User: The target is a putative replication termination protein from Jenstvirus jenst: MMKRNNRERNFLTKQRAFLKVYLITKIKKGRSYGLQLARELADEFIRDGFVPTSAEVYRSLDELVEQGIVSRHTQLQEGTEKKPIIIYKISDLHRADSYLQLVQQDLKRSQRLIEKALKDNFHK

The starting binder is a nanobody: QVQLQESGGGLVQAGSSLRLACAATGSIDSLEFMGWYRQAPGKQRGMVAIIADDDDIDYADSVKGRFTISRDNAKNTVYLQMNSLKPEDTATYYCHAVIEILLGGSKLAADYWGQGTQVTVSS

Where do they meet?

Model: The binder's CDR3 pairs with the target strand at Pro84 to Ile86, while CDR1, CDR2 and the framework meet helical target residues Leu35, Tyr58, Arg59 and Asp62. Numbering is sequential along each chain, not an antibody scheme. All structures and binding outcomes here are computed, not measured.

User: Binder Asp111, in CDR3, forms a salt bridge with target Arg72, bonds backbone to backbone with Pro84 and touches Ile86. Does p.Asp111Glu impair binding?

Model: No, predicted binding improves greatly, and the swap is kept. Glu111 retains those contacts and adds a hydrogen bond to target Thr74, probably through its longer reach.

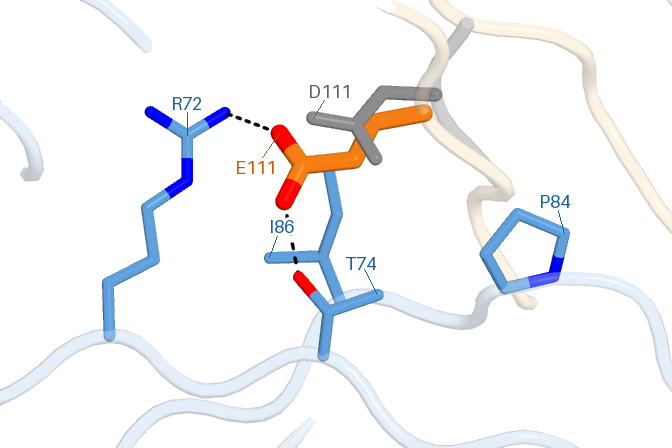
The p.Asp111Glu swap, old side chain gray and new orange, with target Arg72, Thr74, Pro84 and Ile86 in blue. Each close-up shows one of several predicted models, with close polar atoms joined by dashes; the discussion ignores those that don't recur across predictions.

User: CDR3's Leu103 grazes target Gln77, Gly79 and Thr80. Characterise the effect of p.Leu103Ile.

Model: Unfavourable: modelled binding falls below the best design so far. Ile103 rests on target Thr80, but binder Ile101 and Lys107 lose contacts, which may outweigh that.

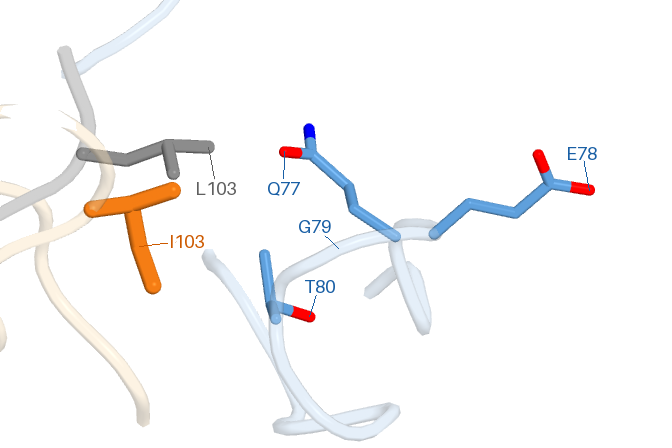
The p.Leu103Ile swap beside target Gln77 to Thr80.

User: Binder Glu32, in CDR1, contacts target Leu35 and Ser54; CDR3's Lys107 meets target Leu35, Gln36 and Arg39; Glu111 holds target Arg72 and Thr74. Does p.Glu32Ile/p.Lys107Ser/p.Glu111Asp reduce affinity?

Model: Yes, predicted affinity drops. Ile32 keeps only target Leu35, Ser107 makes faint contacts, and Asp111 lacks both side-chain bonds. Undoing the first round plausibly contributes, though the swaps aren't separated.

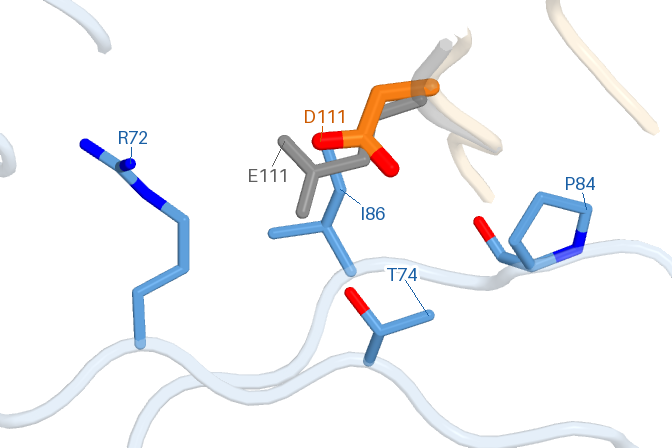
The p.Glu111Asp swap with target Arg72, Thr74, Pro84 and Ile86.

User: CDR3's His96 hydrogen-bonds to target Arg72. Should I expect p.His96Glu to boost binding?

Model: No, expect a decline. Glu96 forms a salt bridge with that arginine, but binder Glu111 already has one, so the acids may compete.

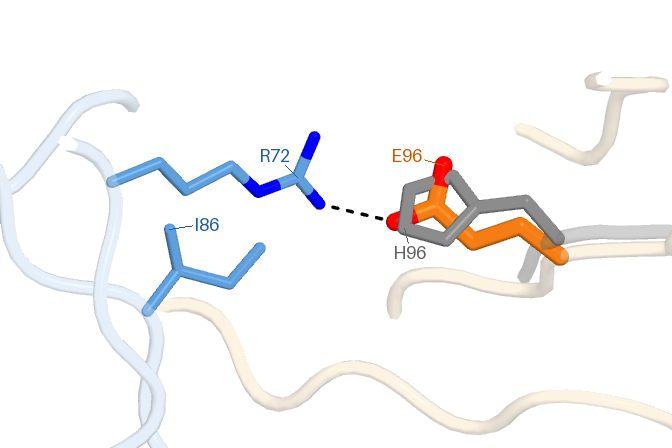
The p.His96Glu swap near target Arg72 and Ile86.

User: CDR3's Leu108 lies against target Tyr33 and Ile85. Does p.Leu108Phe impair binding?

Model: Yes, predicted binding is impaired. Phe108 keeps both partners, but binder Ile101 and Lys107 lose contacts, suggesting that the ring disturbs the loop.

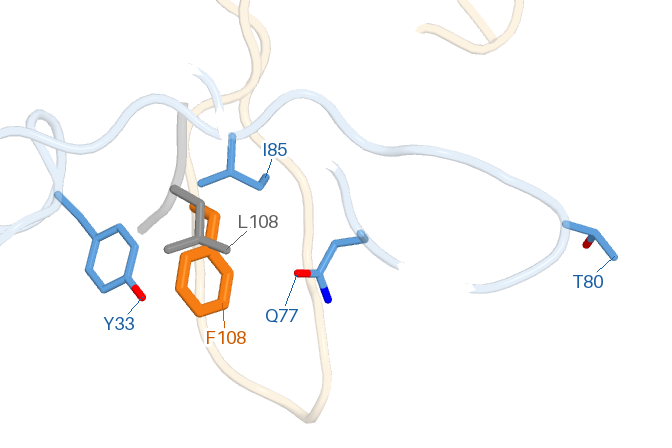
The p.Leu108Phe swap beside target Tyr33 and Ile85.

User: CDR3's Leu102 has no lasting target contact. What is the effect of p.Leu102Ile?

Model: Neutral: computed binding is about the same. Ile102 finds no partner either, and leucine stays.

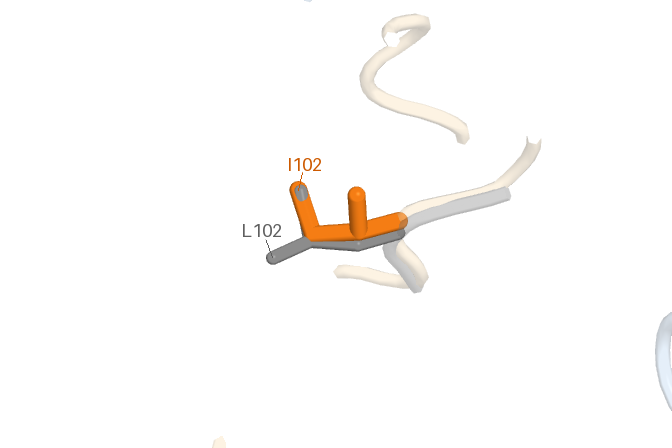
The p.Leu102Ile swap, with no target residue close enough to draw.

User: CDR1's Phe33 sits against target Ser54 and Tyr58, and binder Glu111 grips the target strands. Does p.Phe33Ser/p.Glu111Thr reduce affinity?

Model: Yes, predicted affinity falls sharply, and the binder cannot be placed reliably. Losing an aromatic contact and a salt bridge together may undermine both parts of the interface.

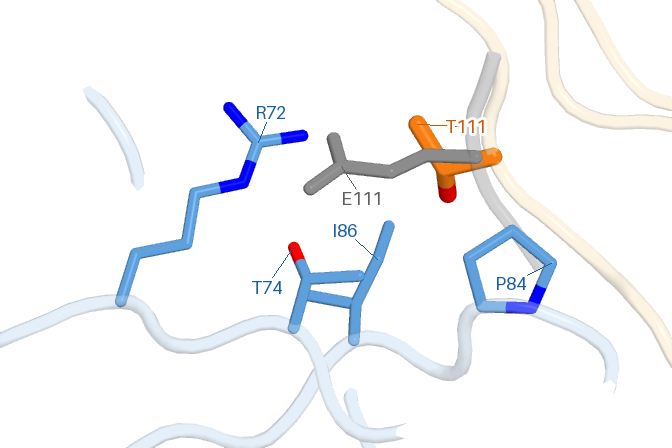
The p.Glu111Thr swap overlaid on the earlier pose, with target Arg72 and Thr74.

User: CDR2's Ala52 makes no stable contact. Should I expect p.Ala52Tyr to boost binding?

Model: Yes, a boost is predicted, and the swap carries forward. Tyr52 reaches target Ala55 and the binder shifts, giving up some framework contacts while its Asp56 gains a salt bridge to target Arg59. The ring probably spans a gap that alanine cannot.

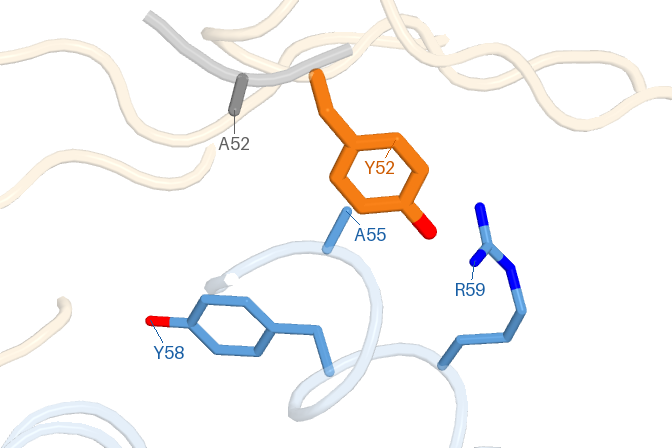
The p.Ala52Tyr swap with target Ala55, Tyr58 and Arg59.

User: Binder Glu32 now skims target Leu35, Ser54 and Tyr58, and Lys107 sits near the target's like-charged Arg39. CDR3's Ala109 touches target Leu35 and pairs with Ile86's backbone. Does p.Glu32Thr/p.Lys107Gln/p.Ala109Leu impair binding?

Model: Yes, severely, by prediction. Thr32 loses contact, Gln107 brushes target Leu35 and Gln36, and Leu109 keeps alanine's partners. These contacts don't explain so large a fall.

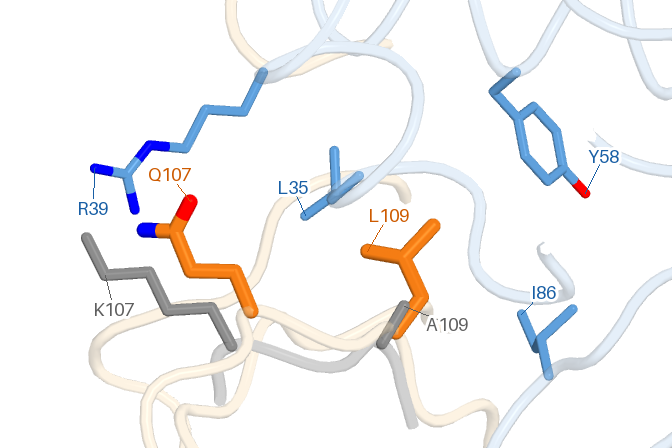
The p.Lys107Gln/p.Ala109Leu swaps with target Leu35, Arg39, Tyr58 and Ile86.

User: CDR2's Ile57 has no regular partner. Characterise the effect of p.Ile57Thr.

Model: Neutral: modelled binding is essentially unaltered. Thr57 only grazes target Arg59 and isn't kept.

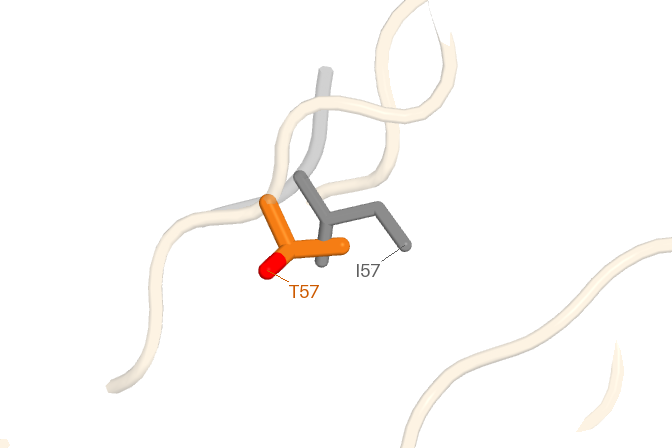
The p.Ile57Thr swap, with no target residue in drawing range.

User: CDR2's Asp58 forms a salt bridge with target Arg59, and binder Leu103 touches target Gln77. Does p.Asp58Leu/p.Leu103Ile reduce affinity?

Model: No, it raises predicted affinity, and both swaps stay. In a shifted pose, Leu58 lies along target Arg59, Asp62 and Glu63, Ile103 meets target Thr80, and binder Tyr52 hydrogen-bonds to target Asp62. Removing an acid near two target acids may help. Ile103 alone loses in round two, but in a different background, so credit is uncertain.

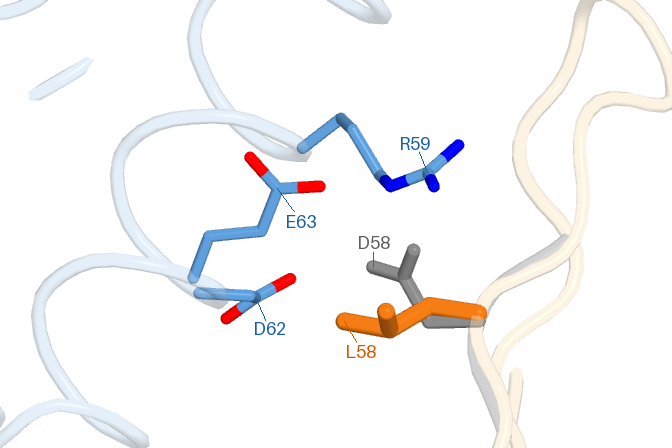
The p.Asp58Leu swap, old binder overlaid on the new pose, with target Arg59, Asp62 and Glu63.

User: Binder Tyr52 contacts target Tyr58, Arg59 and Asp62, CDR2's Asp54 touches target Ala55, and CDR3's Val98 touches target Ile86. Should I expect p.Tyr52Thr/p.Asp54Tyr/p.Val98Tyr to boost binding?

Model: No, expect a steep decline, with no dependable pose. Losing the ring at 52 or crowding from the new rings could be responsible.

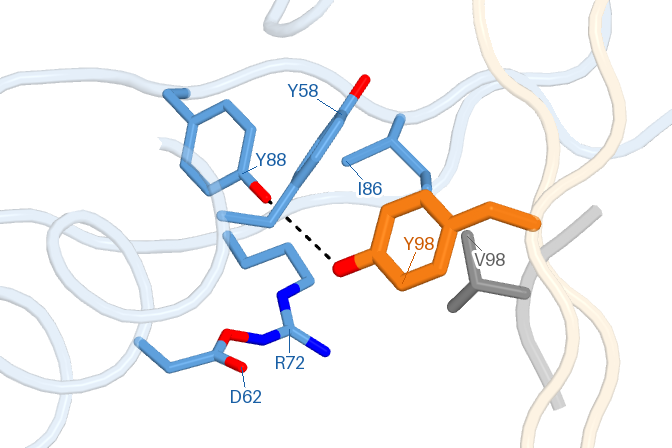
The p.Val98Tyr swap among target Tyr58, Asp62, Arg72, Ile86 and Tyr88.

User: With binder Val98 against target Ile86, does p.Val98Leu impair binding?

Model: Yes, modelled binding weakens. Leu98 meets target Ser54 and Tyr58 instead and the binder moves, suggesting that the smaller valine fits better.

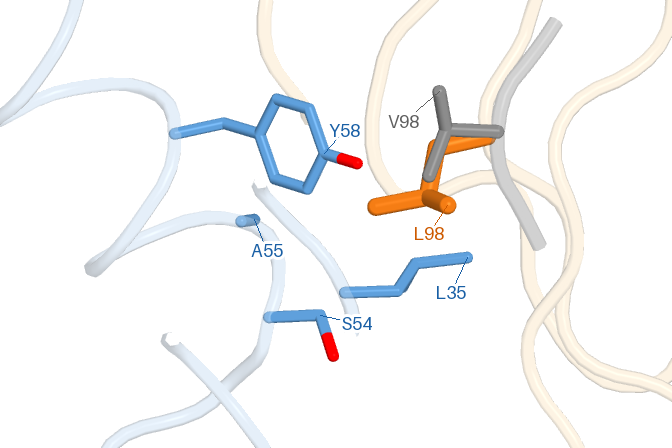
The p.Val98Leu swap, old binder overlaid on the new pose, with target Ser54 and Tyr58.

User: Binder Tyr52 leans on target Tyr58 and Arg59 and bonds to Asp62. Characterise the effect of p.Tyr52Ala.

Model: Strongly unfavourable: predicted binding suffers badly. Ala52 has no steady partner, the pose shifts, and binder Asp56 loses its salt bridge. The tyrosine appears to hold CDR2 against the helix.

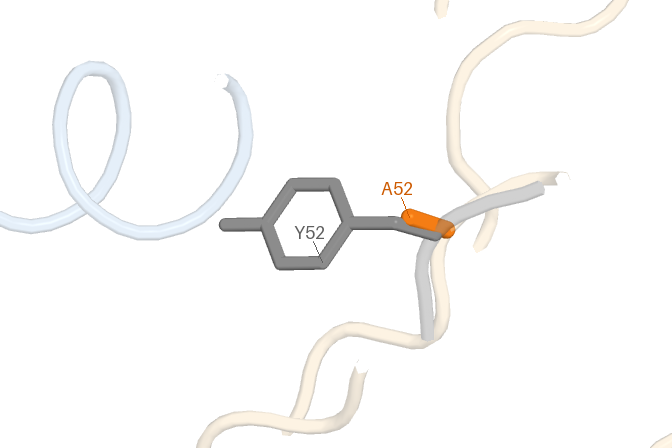
The p.Tyr52Ala swap, old binder overlaid on the new pose, with no target residue near enough to draw.

User: Besides those Tyr52 contacts, binder Ile57 brushes target Arg59. Does p.Tyr52Ala/p.Ile57Gln reduce affinity?

Model: Yes, computed affinity drops greatly. The pose shifts, Ala52 again lacks contacts, and Gln57 merely skims target Lys3, apparently no substitute for the ring.

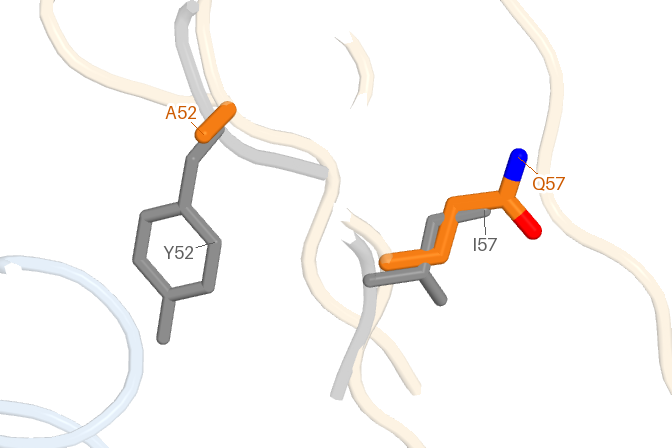
The p.Tyr52Ala/p.Ile57Gln swaps, old binder overlaid on the new pose, with no target residue in drawing range.

User: CDR2's Ile50 touches target Asp62, Tyr52 holds the same helix, and binder Ile103 meets target Thr80. Should I expect p.Ile50Phe/p.Tyr52Arg/p.Ile103Phe to boost binding?

Model: No, expect a large decline, with no trustworthy placement. Arg52 might repel target Arg59, though either phenylalanine could also interfere.

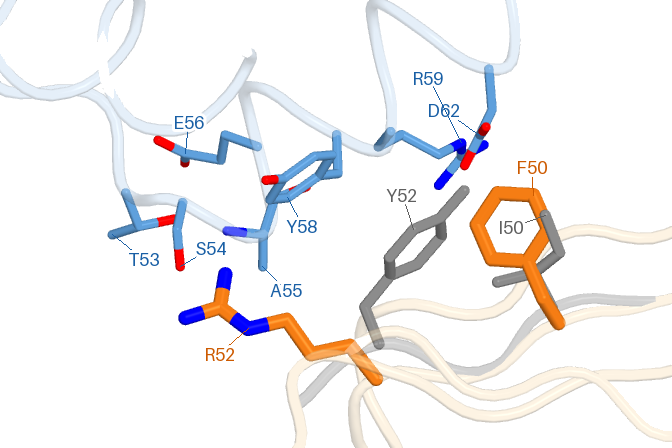
The p.Ile50Phe/p.Tyr52Arg swaps overlaid on the earlier pose, with target Ala55, Tyr58, Arg59 and Asp62.

User: Binder Glu32 hydrogen-bonds to target Ser54, CDR3's Ile101 touches target Lys83 and Ile85, and Lys107 grazes target Leu35. Does p.Glu32Leu/p.Ile101Val/p.Lys107Ser impair binding?

Model: No, predicted binding improves, and all three are kept. Leu32 rests on target Leu35, which Ser107 only brushes. Val101 keeps target Lys83, while binder Ile103 gains target Lys83 and Ile85. Better nonpolar packing may explain it, but no swap is isolated.

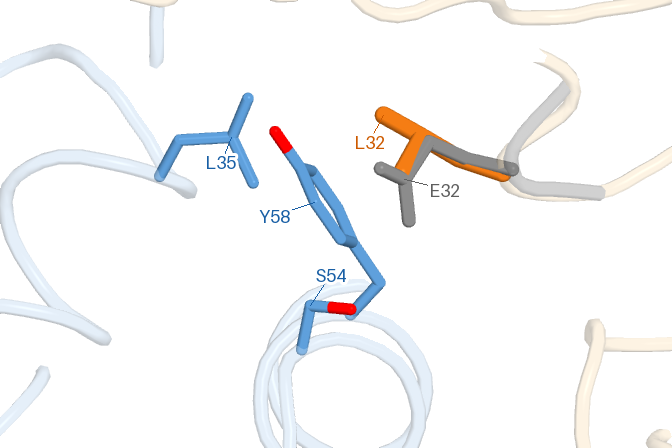
The p.Glu32Leu swap with target Leu35, Ser54 and Tyr58.

User: Binder Ala109 shares a backbone hydrogen bond with target Ile86. Characterise the effect of p.Ala109Pro.

Model: Very unfavourable: predicted binding falls far, and no reliable pose emerges. Proline lacks an amide hydrogen and constrains the backbone, so it probably breaks the strand pairing.

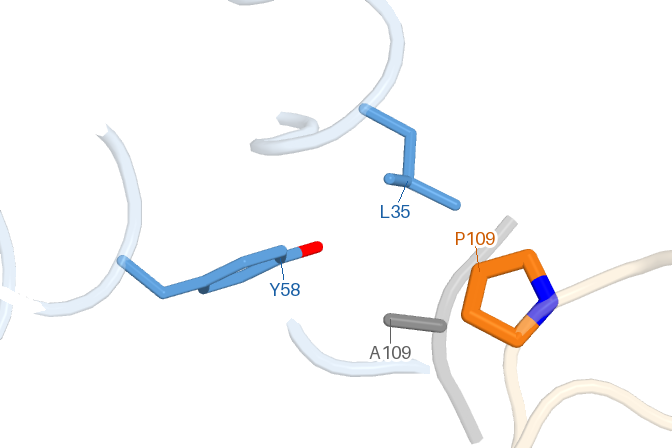
The p.Ala109Pro swap overlaid on the earlier pose, with target Leu35 and Tyr58.

User: Which design is best overall?

Model: The one carrying p.Glu32Leu/p.Ala52Tyr/p.Asp58Leu/p.Ile101Val/p.Leu103Ile/p.Lys107Ser/p.Asp111Glu has a confidently modelled interface and is predicted to bind far better than the start: QVQLQESGGGLVQAGSSLRLACAATGSIDSLLFMGWYRQAPGKQRGMVAIIYDDDDILYADSVKGRFTISRDNAKNTVYLQMNSLKPEDTATYYCHAVIEVLIGGSSLAAEYWGQGTQVTVSS

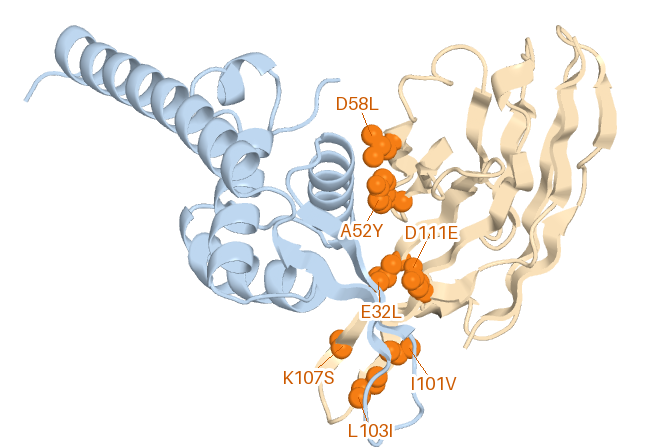
The final complex, target pale blue and binder pale orange, with changed side chains as orange spheres.

User: What does this target want from a binder?

Model: Along the target strands, the predictions favour backbone pairing through binder positions 109 and 111, with a glutamate at 111 long enough to reach target Arg72 and Thr74. Aliphatic side chains pack around this pairing, with binder Val98 on target Ile86 and Leu108 on target Tyr33 and Ile85.

On the helices, they favour tyrosine at binder 52, its ring against target Tyr58 and Arg59, with a hydrogen bond to Asp62. Binder Phe33 and Asp56 add aromatic packing and a salt bridge. Leucines at binder 32 and 58 also suit, though each wins only alongside other swaps.

The predictions argue against losing binder Tyr52 or Glu111, proline at 109, an extra acid at 96, and more bulk at 98 or 108.